Q: The target is a thiol:disulfide interchange protein from Comamonadaceae: MNLRRRLLLATCTWGATATMVHAQTRRDDVAGRFKKIEGFDFDKLPLQDAITLVHGNGKRRIAVFSDPRCGHCQRVDKDLKAIGNVTVHVFLYPVLGEESVAKVRNILCSARPAMNWEQWIEKGIDPGAPAGRCDASALQRNAALGKRYDVSGTPTLIFGDGTRVPGAIRAAWIEQLLDAADRPQPTS

The starting binder is a nanobody, numbered sequentially along its chain: EVQLVESGGGLVQPGGSLRLSCAASGFTVDLSSLSWVRQAPGKGLEWIGRIFVLGITFYNPSLESLVTISRDNSKNTLYLQMNSLRAEDTATYYCARTDSYGELDDIGGLAYWGQGTTVTVSS

Co-folded model of the target and the binder:
Amino acid sequence: MNLRRRLLLATCTWGATATMVHAQTRRDDVAGRFKKIEGFDFDKLPLQDAITLVHGNGKRRIAVFSDPRCGHCQRVDKDLKAIGNVTVHVFLYPVLGEESVAKVRNILCSARPAMNWEQWIEKGIDPGAPAGRCDASALQRNAALGKRYDVSGTPTLIFGDGTRVPGAIRAAWIEQLLDAADRPQPTS
Amino acid sequence: EVQLVESGGGLVQPGGSLRLSCAASGFTVDLSSLSWVRQAPGKGLEWIGRIFVLGITFYNPSLESLVTISRDNSKNTLYLQMNSLRAEDTATYYCARTDSYGELDDIGGLAYWGQGTTVTVSS
């Protein structure tokens, strides 16, 4: 039995009901807690430089700057998969040291970067060194992109409406922001 | 063995400038993420800024106009340039290296620290 659902159904008391509804609406309105990137257009992101993961129907979208050795990044990956119905664009962003840079290069240069990223971030399975020549220039472009969007650490989440979240947040907040970013913008 | 040795501290006049150095051994500065942190007497640690392995820099917004982080890979040395110094900039200044964590507020995950160099801003 869900106590929150029953509290919403018990709307007969004027003062307490109004206060509870206002407090619930204001506390759960996470969209106002984070700044939006001015002039942001998600479709102008260089998505060819990202690893793209589709969960469920994939209709909501998010960009994530992630380091392969970042524990909070692992948690965000897990939460996004559990949330589902989201397309995740992972810009690999190795900021922790040379081991992160090497891991990113090996993943980007692998035959199946998305699969190898998932195997690494979920299970710790190392893709190994690439066989032969590799164009890992996305690594440098991701670093420049992170500077542009003030990505001073990992994870950093950028939602479809340009909401920028520095750090890992609760899965419930991620889902609220995904839904807020999916709403049509008002015509001006 | 990873070592970081700060130098360049000392007494400086208000309004003056100073460049601190952090000589690194046991690793290559251009292959690491490095931070500058300070601690004023009787206060907690304050993050100054960071340079990532790919050369991009980030700064504490309250200090951004006053500081610049750079490195010289041929000398394996990290630098902190400080300008327009004030009495409140009196502190022990540390360089530090990130080992395995990405944290936004930026003292978390610093595993290797120098012993610090003291800057005193006074007439």

A: All structures and outcomes here are computed predictions, and none has been tested by experiment.

Q: The first trial is L31G in CDR1, where the leucine has no reliable contacts because the starting binder cannot be placed confidently. Is L31G predicted to compromise binding relative to the start?

A: No, it's a predicted improvement, and this becomes the current lead. G31 forms a backbone-to-backbone hydrogen bond with target E98. Removing the side chain may let the two backbones approach.

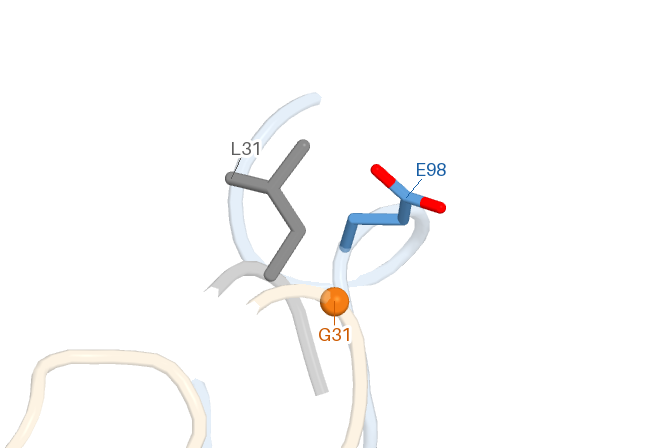
L31G beside target E98, with the old side chain gray, the new residue orange and the target blue. In every panel, a dashed line is a polar contact in that particular model; a bond that most other predictions lack is treated as absent in the text.

Q: In CDR3, G102 grazes target C70 and H72, while L104 rests on target V95 and L96. Would G102S+L104F be expected to hurt how this binder sticks?

A: No, it's predicted to help, and both substitutions stay. S102 brushes target H72, and F104 lies lightly against G167 and A168, a different patch. Such faint contacts don't explain the gain.

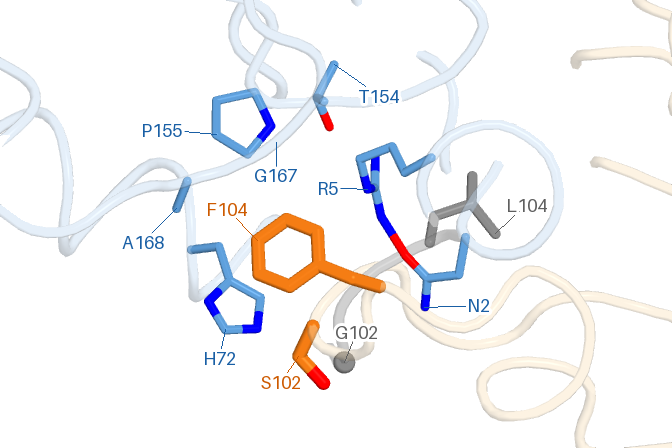
G102S+L104F near target H72, G167 and A168, with the old binder overlaid on the new pose.

Q: S33 in CDR1 hydrogen-bonds to the backbone of target V95, and F52 in CDR2 packs against target Y93, V95 and S152. Would the S33F+F52A variant be expected to bind less well than the current lead?

A: Yes, far weaker binding is predicted, so the lead stands. The variant has no reliable docking position. It may suffer from losing the serine hydroxyl, the aromatic packing at 52, or both.

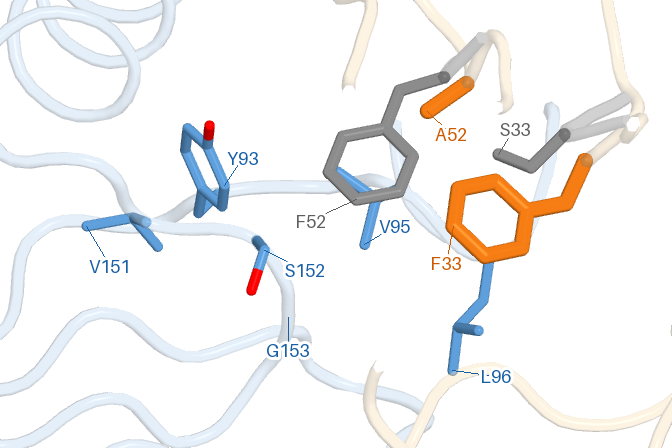
S33F+F52A with target Y93, V95, L96 and S152.

Q: S33V+Y101W changes that serine along with a CDR3 tyrosine lying against target V95 and L96. Does it represent an improvement?

A: No, a large predicted regression, and it is dropped. No dependable complex emerges. Valine cannot make serine's side-chain hydrogen bond, and tryptophan may be too bulky, but their effects can't be separated.

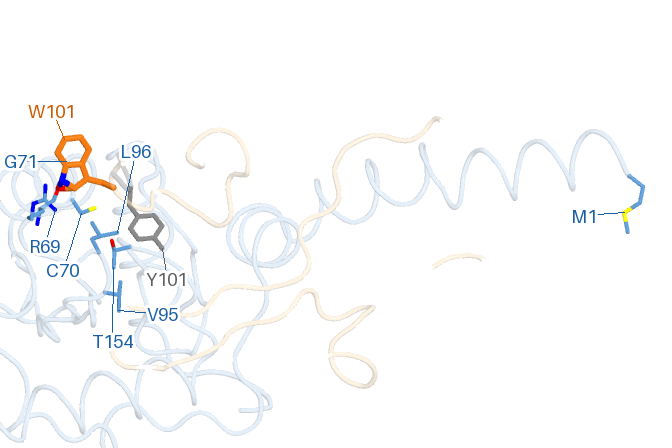
Y101W with target C70, V95, L96 and T154.

Q: S33I+F104I replaces the same serine and the phenylalanine skimming target G167 and A168. How does it compare with the current lead?

A: It probably underperforms by a wide margin and is discarded. Again the binder cannot be placed with confidence. Replacing S33 is the common thread in these losses, though always alongside another change.

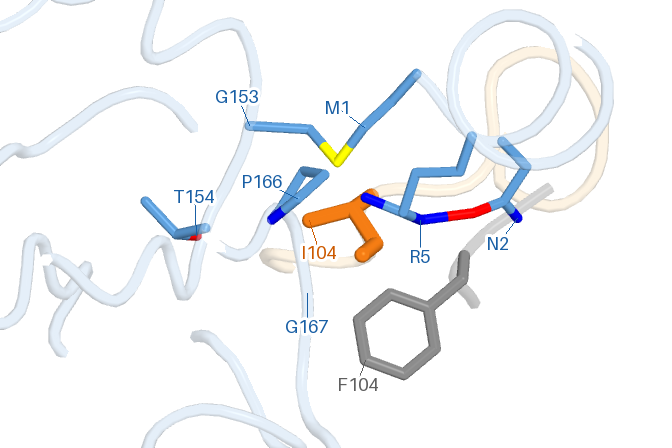
F104I near target T154, P166 and G167, with the variant overlaid on the earlier pose.

Q: In CDR3, D99 has no stable target contact and S100 just reaches target L96. Is D99T+S100Q predicted to compromise binding?

A: No, it's a computed improvement, and both carry forward. T99 grazes target L96, while Q100 brushes R69, C70, G71 and L96. Glutamine's longer reach or the removal of a negative charge could be responsible.

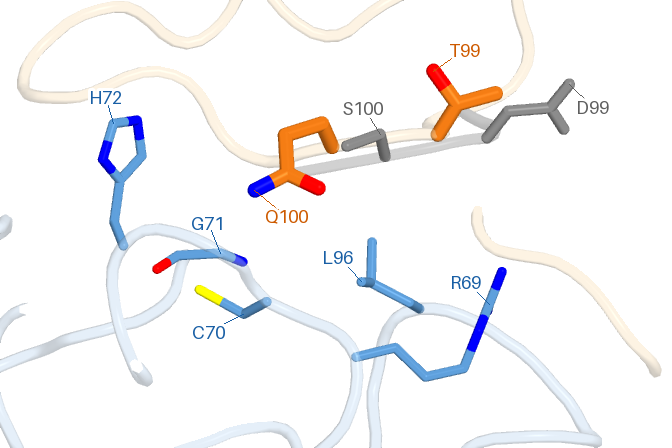
D99T+S100Q with target R69, C70, G71 and L96.

Q: Further along CDR3, E103 packs against target H72 and A168 and hydrogen-bonds to the A168 backbone. Binder D106 skims target S152, and G108 has no steady partner. Would E103G+D106P+G108E hurt?

A: No, it should help, according to the prediction, and it becomes the current lead. G103 lightly meets target T154, P166 and G167, while P106 and E108 make no lasting contact. Binder S33 trades its hydrogen bond to target V95 for packing against L96. Flexible glycine and rigid proline may reshape the loop, though no single substitution can be credited.

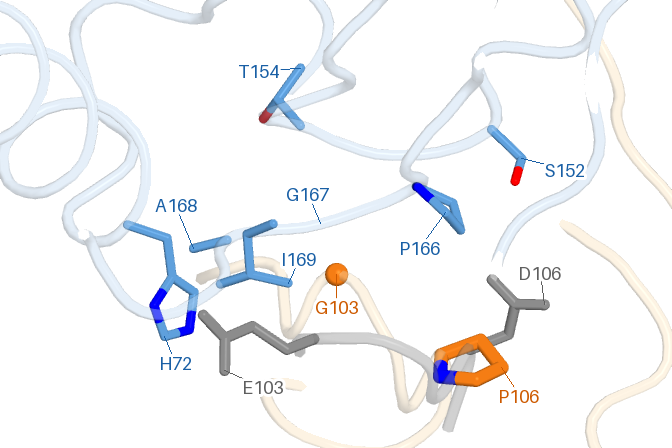
E103G+D106P with target H72, S152, P166 and A168.

Q: T99 only grazes target L96. Would the T99I variant be expected to bind less well?

A: No, comparable binding is predicted, and threonine stays. Isoleucine makes the same glancing contact, which suggests that extra hydrophobic surface has little to engage here.

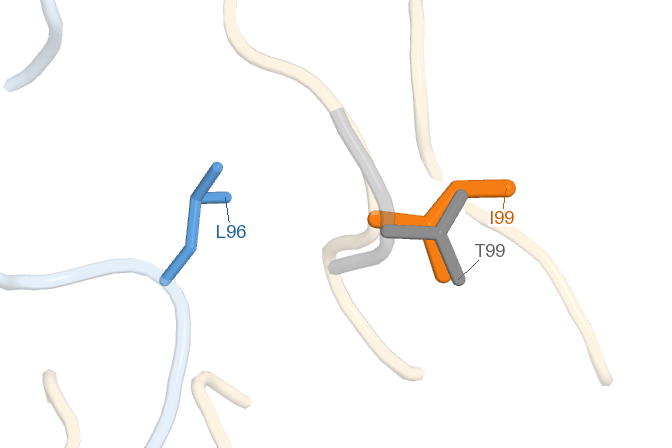
T99I beside target L96.

Q: S33 now packs against target L96 and shares a backbone hydrogen bond with it, while S102 brushes target H72. Is S33G+S102Y an improvement?

A: No, a predicted regression, so the lead is unchanged. Y102 packs against target H72, but G33 only skims V95 and L96, and binder R50 loses its hydrogen bond to the target S152 backbone. The added packing apparently fails to offset those losses.

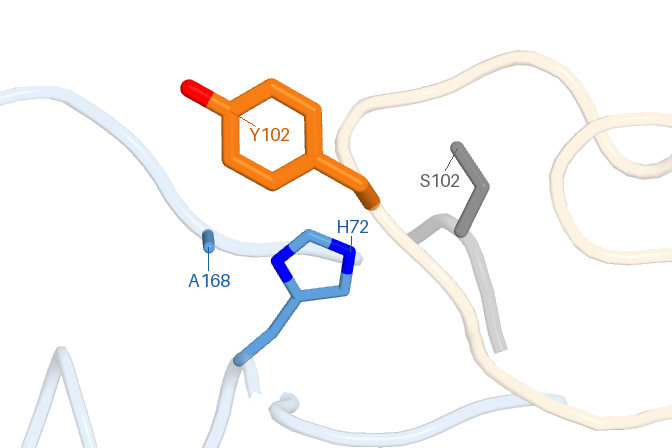
S102Y with target H72 and A168.

Q: V53 in CDR2 sits against target V95 and G97, and G103 lightly touches target T154, P166 and G167. How does V53H+G103Q compare with the current lead?

A: It probably underperforms badly and is set aside. H53 contacts target G97 and E98, leaving V95, and Q103 packs against P166. Binder L54 also loses target V101. Histidine may displace CDR2, or glutamine may restrict a CDR3 shape that glycine allows.

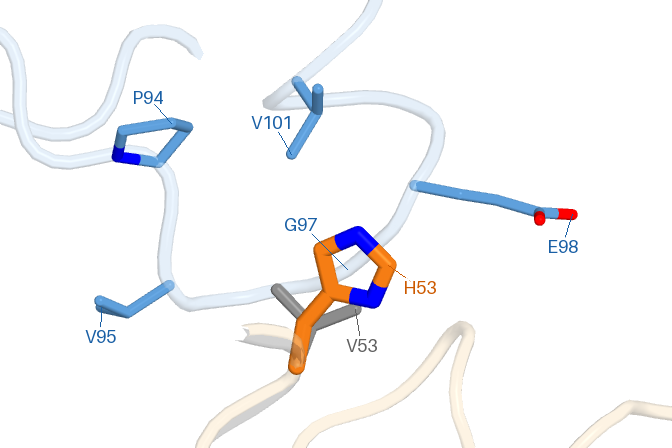
V53H with target V95, G97, E98 and V101.

Q: S32 in CDR1 grazes target L96 and G97, and Y101 now rests on target L96, G153 and T154. Is S32Q+Y101L expected to compromise binding?

A: No, it's a modelled improvement, and both are kept. Q32 adds a light touch on target E98, and L101 retains the tyrosine's partners. Binder G103 gains a backbone hydrogen bond with target P166, and binder E108 packs against H72. The smaller leucine may let CDR3 settle closer, although Q32 could contribute.

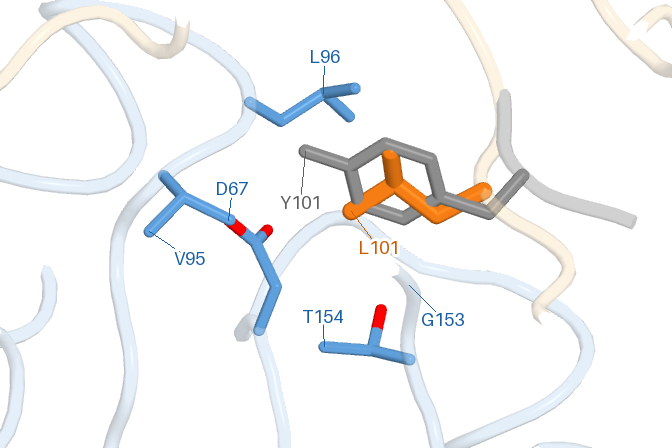
Y101L with target L96, G153 and T154.

Q: F104 now lies against target F34, P166, G167, A168 and I169, with a backbone hydrogen bond to P166. Would F104Q be expected to hurt how the binder sticks?

A: No, it's predicted to have no real effect, and phenylalanine stays. Q104 hydrogen-bonds to the target A168 backbone, binder L54 picks up target L139, and binder G103 loses its bond to P166. The new contacts may compensate, so the ring seems replaceable despite its broad packing.

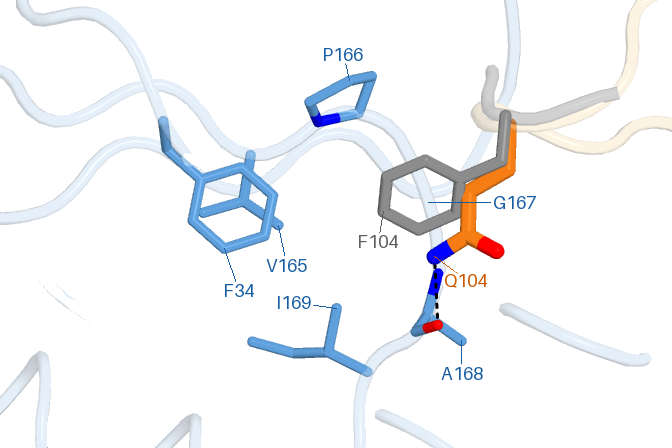
F104Q with target F34, P166, A168 and I169.

Q: F58 in CDR2 covers target K147, D150, V151 and S152, while S33 holds target L96 and F104 occupies the patch around P166. Would the S33L+F58T+F104Y variant be expected to bind less well?

A: Yes, much weaker binding is predicted, and none is kept. L33 packs against target V95 and L96 without the backbone bond, T58 retains only S152, and Y104 only G167 and A168. Binder V53 loses its bond and packing with target V95, and L101 loses target L96. A bulkier residue at 33 may pry its neighbors away, but the other substitutions shed contacts too.

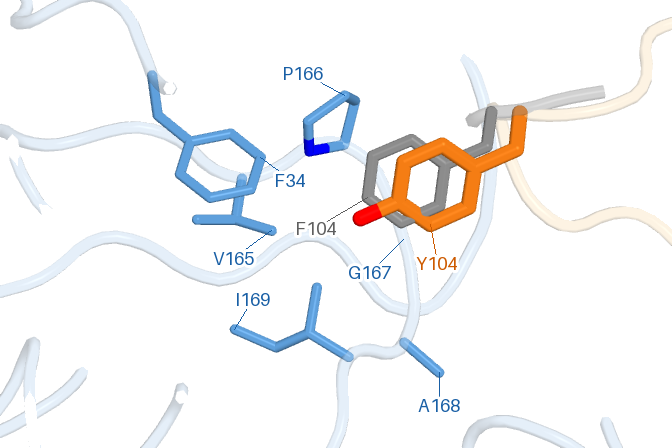
F104Y with target F34, P166, G167 and A168.

Q: F52 meets target Y93, V95 and S152, and L101 meets target L96, G153 and T154. Does F52H+L101G represent an improvement?

A: No, a computed regression, so the lead holds. H52 keeps only target V95, and G101 exchanges its packing for a backbone hydrogen bond with T154. Binder L54 gains target L139, and F104 swaps target A168 for V165. Reduced hydrophobic packing at either substituted site is a plausible cause.

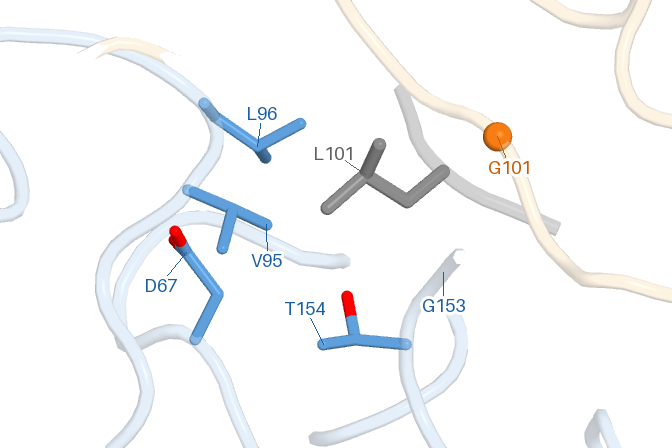
L101G with target L96, G153 and T154.

Q: Q100 now leans on target H72, and F104 still spans target F34 and P166 through I169. How does Q100E+F104G compare with the current lead?

A: It probably underperforms and is not adopted. E100 hydrogen-bonds to the target G71 backbone, and G104 scarcely reaches P166. Binder L54 gains target L139, but G103 loses its bond to P166 and E108 its packing on H72. Unlike glutamine, glycine at 104 has no side chain to compensate for the ring, which may matter, as may the new charge at 100.

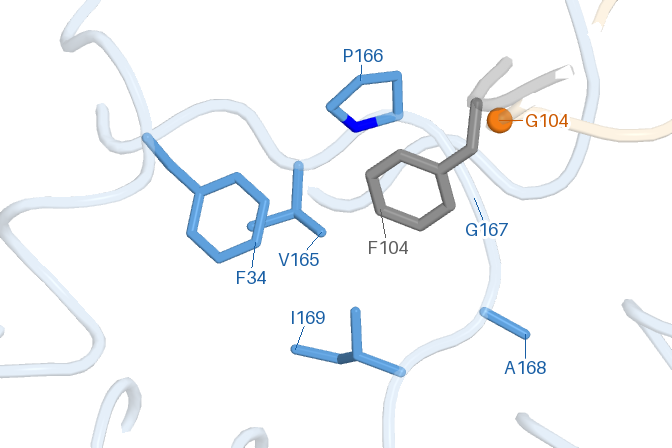
F104G with target F34, P166 and I169.

Q: L101 rests on target L96, G153 and T154, and S102 now skims target G153, T154 and P166. Is L101N+S102T expected to compromise binding?

A: No, it's predicted to match the current lead, which stays. N101 hydrogen-bonds to the backbones of target S152 and T154, and T102 packs against H72. Binder Q100 gains a bond to the target R69 backbone and packing on C70, L54 gains target L139, and F104 loses A168. These new interactions may balance the lost leucine packing.

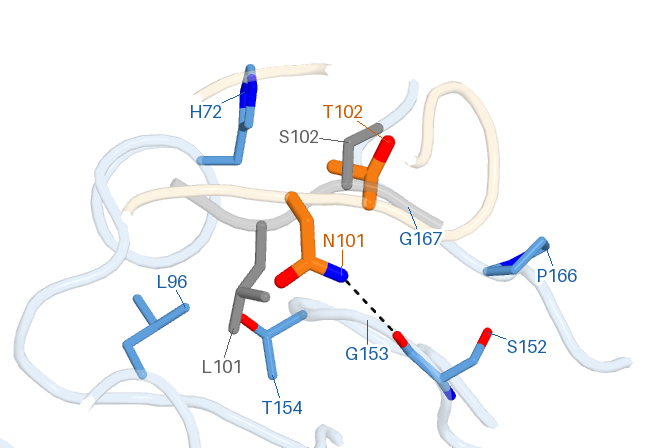
L101N+S102T with target H72, L96, S152 and T154.

Q: S33 holds target L96, F58 covers target K147 and D150 through S152, and Q100 meets target H72. Would S33R+F58H+Q100E hurt?

A: Yes, it's predicted to hurt severely, and it is rejected. There is no trustworthy pose from which to read contacts. Arginine may not fit at 33, although the other two positions also changed in earlier losing variants.

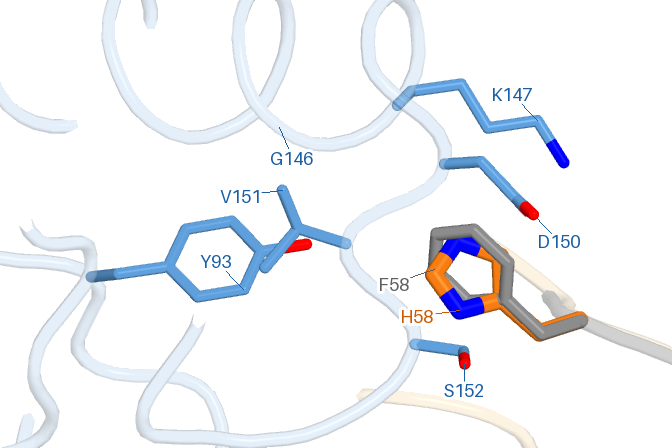
F58H near target K147, D150, V151 and S152, with the variant overlaid on the earlier pose.

Q: Which design comes out best overall?

A: The one carrying L31G+S32Q+D99T+S100Q+Y101L+G102S+E103G+L104F+D106P+G108E. It has a confidently modelled interface and is predicted to bind far better than the start: EVQLVESGGGLVQPGGSLRLSCAASGFTVDGQSLSWVRQAPGKGLEWIGRIFVLGITFYNPSLESLVTISRDNSKNTLYLQMNSLRAEDTATYYCARTTQLSGFDPIEGLAYWGQGTTVTVSS

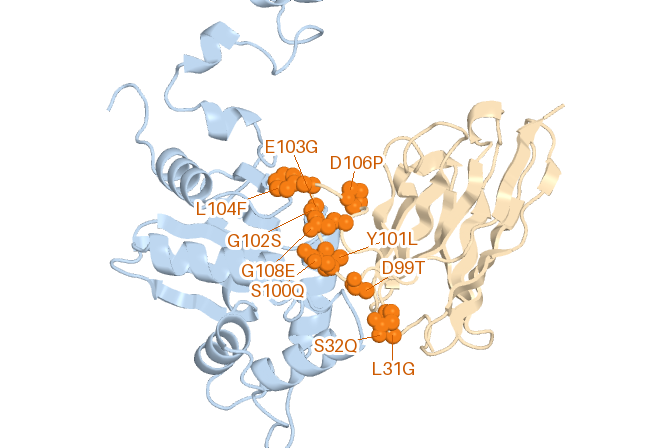
The whole final complex, with the target pale blue, the binder pale orange and side chains that differ from the start as orange spheres.

Q: What does this target want from a binder?

A: The predictions favor hydrogen bonds to the target's backbone, surrounded by close packing. Binder G31, S33 and V53 pair backbone to backbone with target E98, L96 and V95, respectively, and binder R50 bonds to the S152 backbone. Glycine is preferred over leucine at 31, and small, polar serine is the safest choice at 33.

CDR2 supplies hydrophobic surface, with aromatic F52 on target Y93 and V95, aromatic F58 around target K147 and V151, and L54 and I56 on target V101 and A143. In CDR3, polar Q100 and E108 meet target H72, L101 covers target L96 and T154, and G103 and F104 bond to the P166 backbone. Hydrogen-bonding amides appear able to stand in for packing in this loop, with glutamine at 104, or asparagine at 101 alongside T102.

The predictions disfavor every variant tried that replaces S33, F52, V53 or F58, or puts glycine at 101 or 104. Each of those changes comes with others, so these are cautions rather than isolated effects.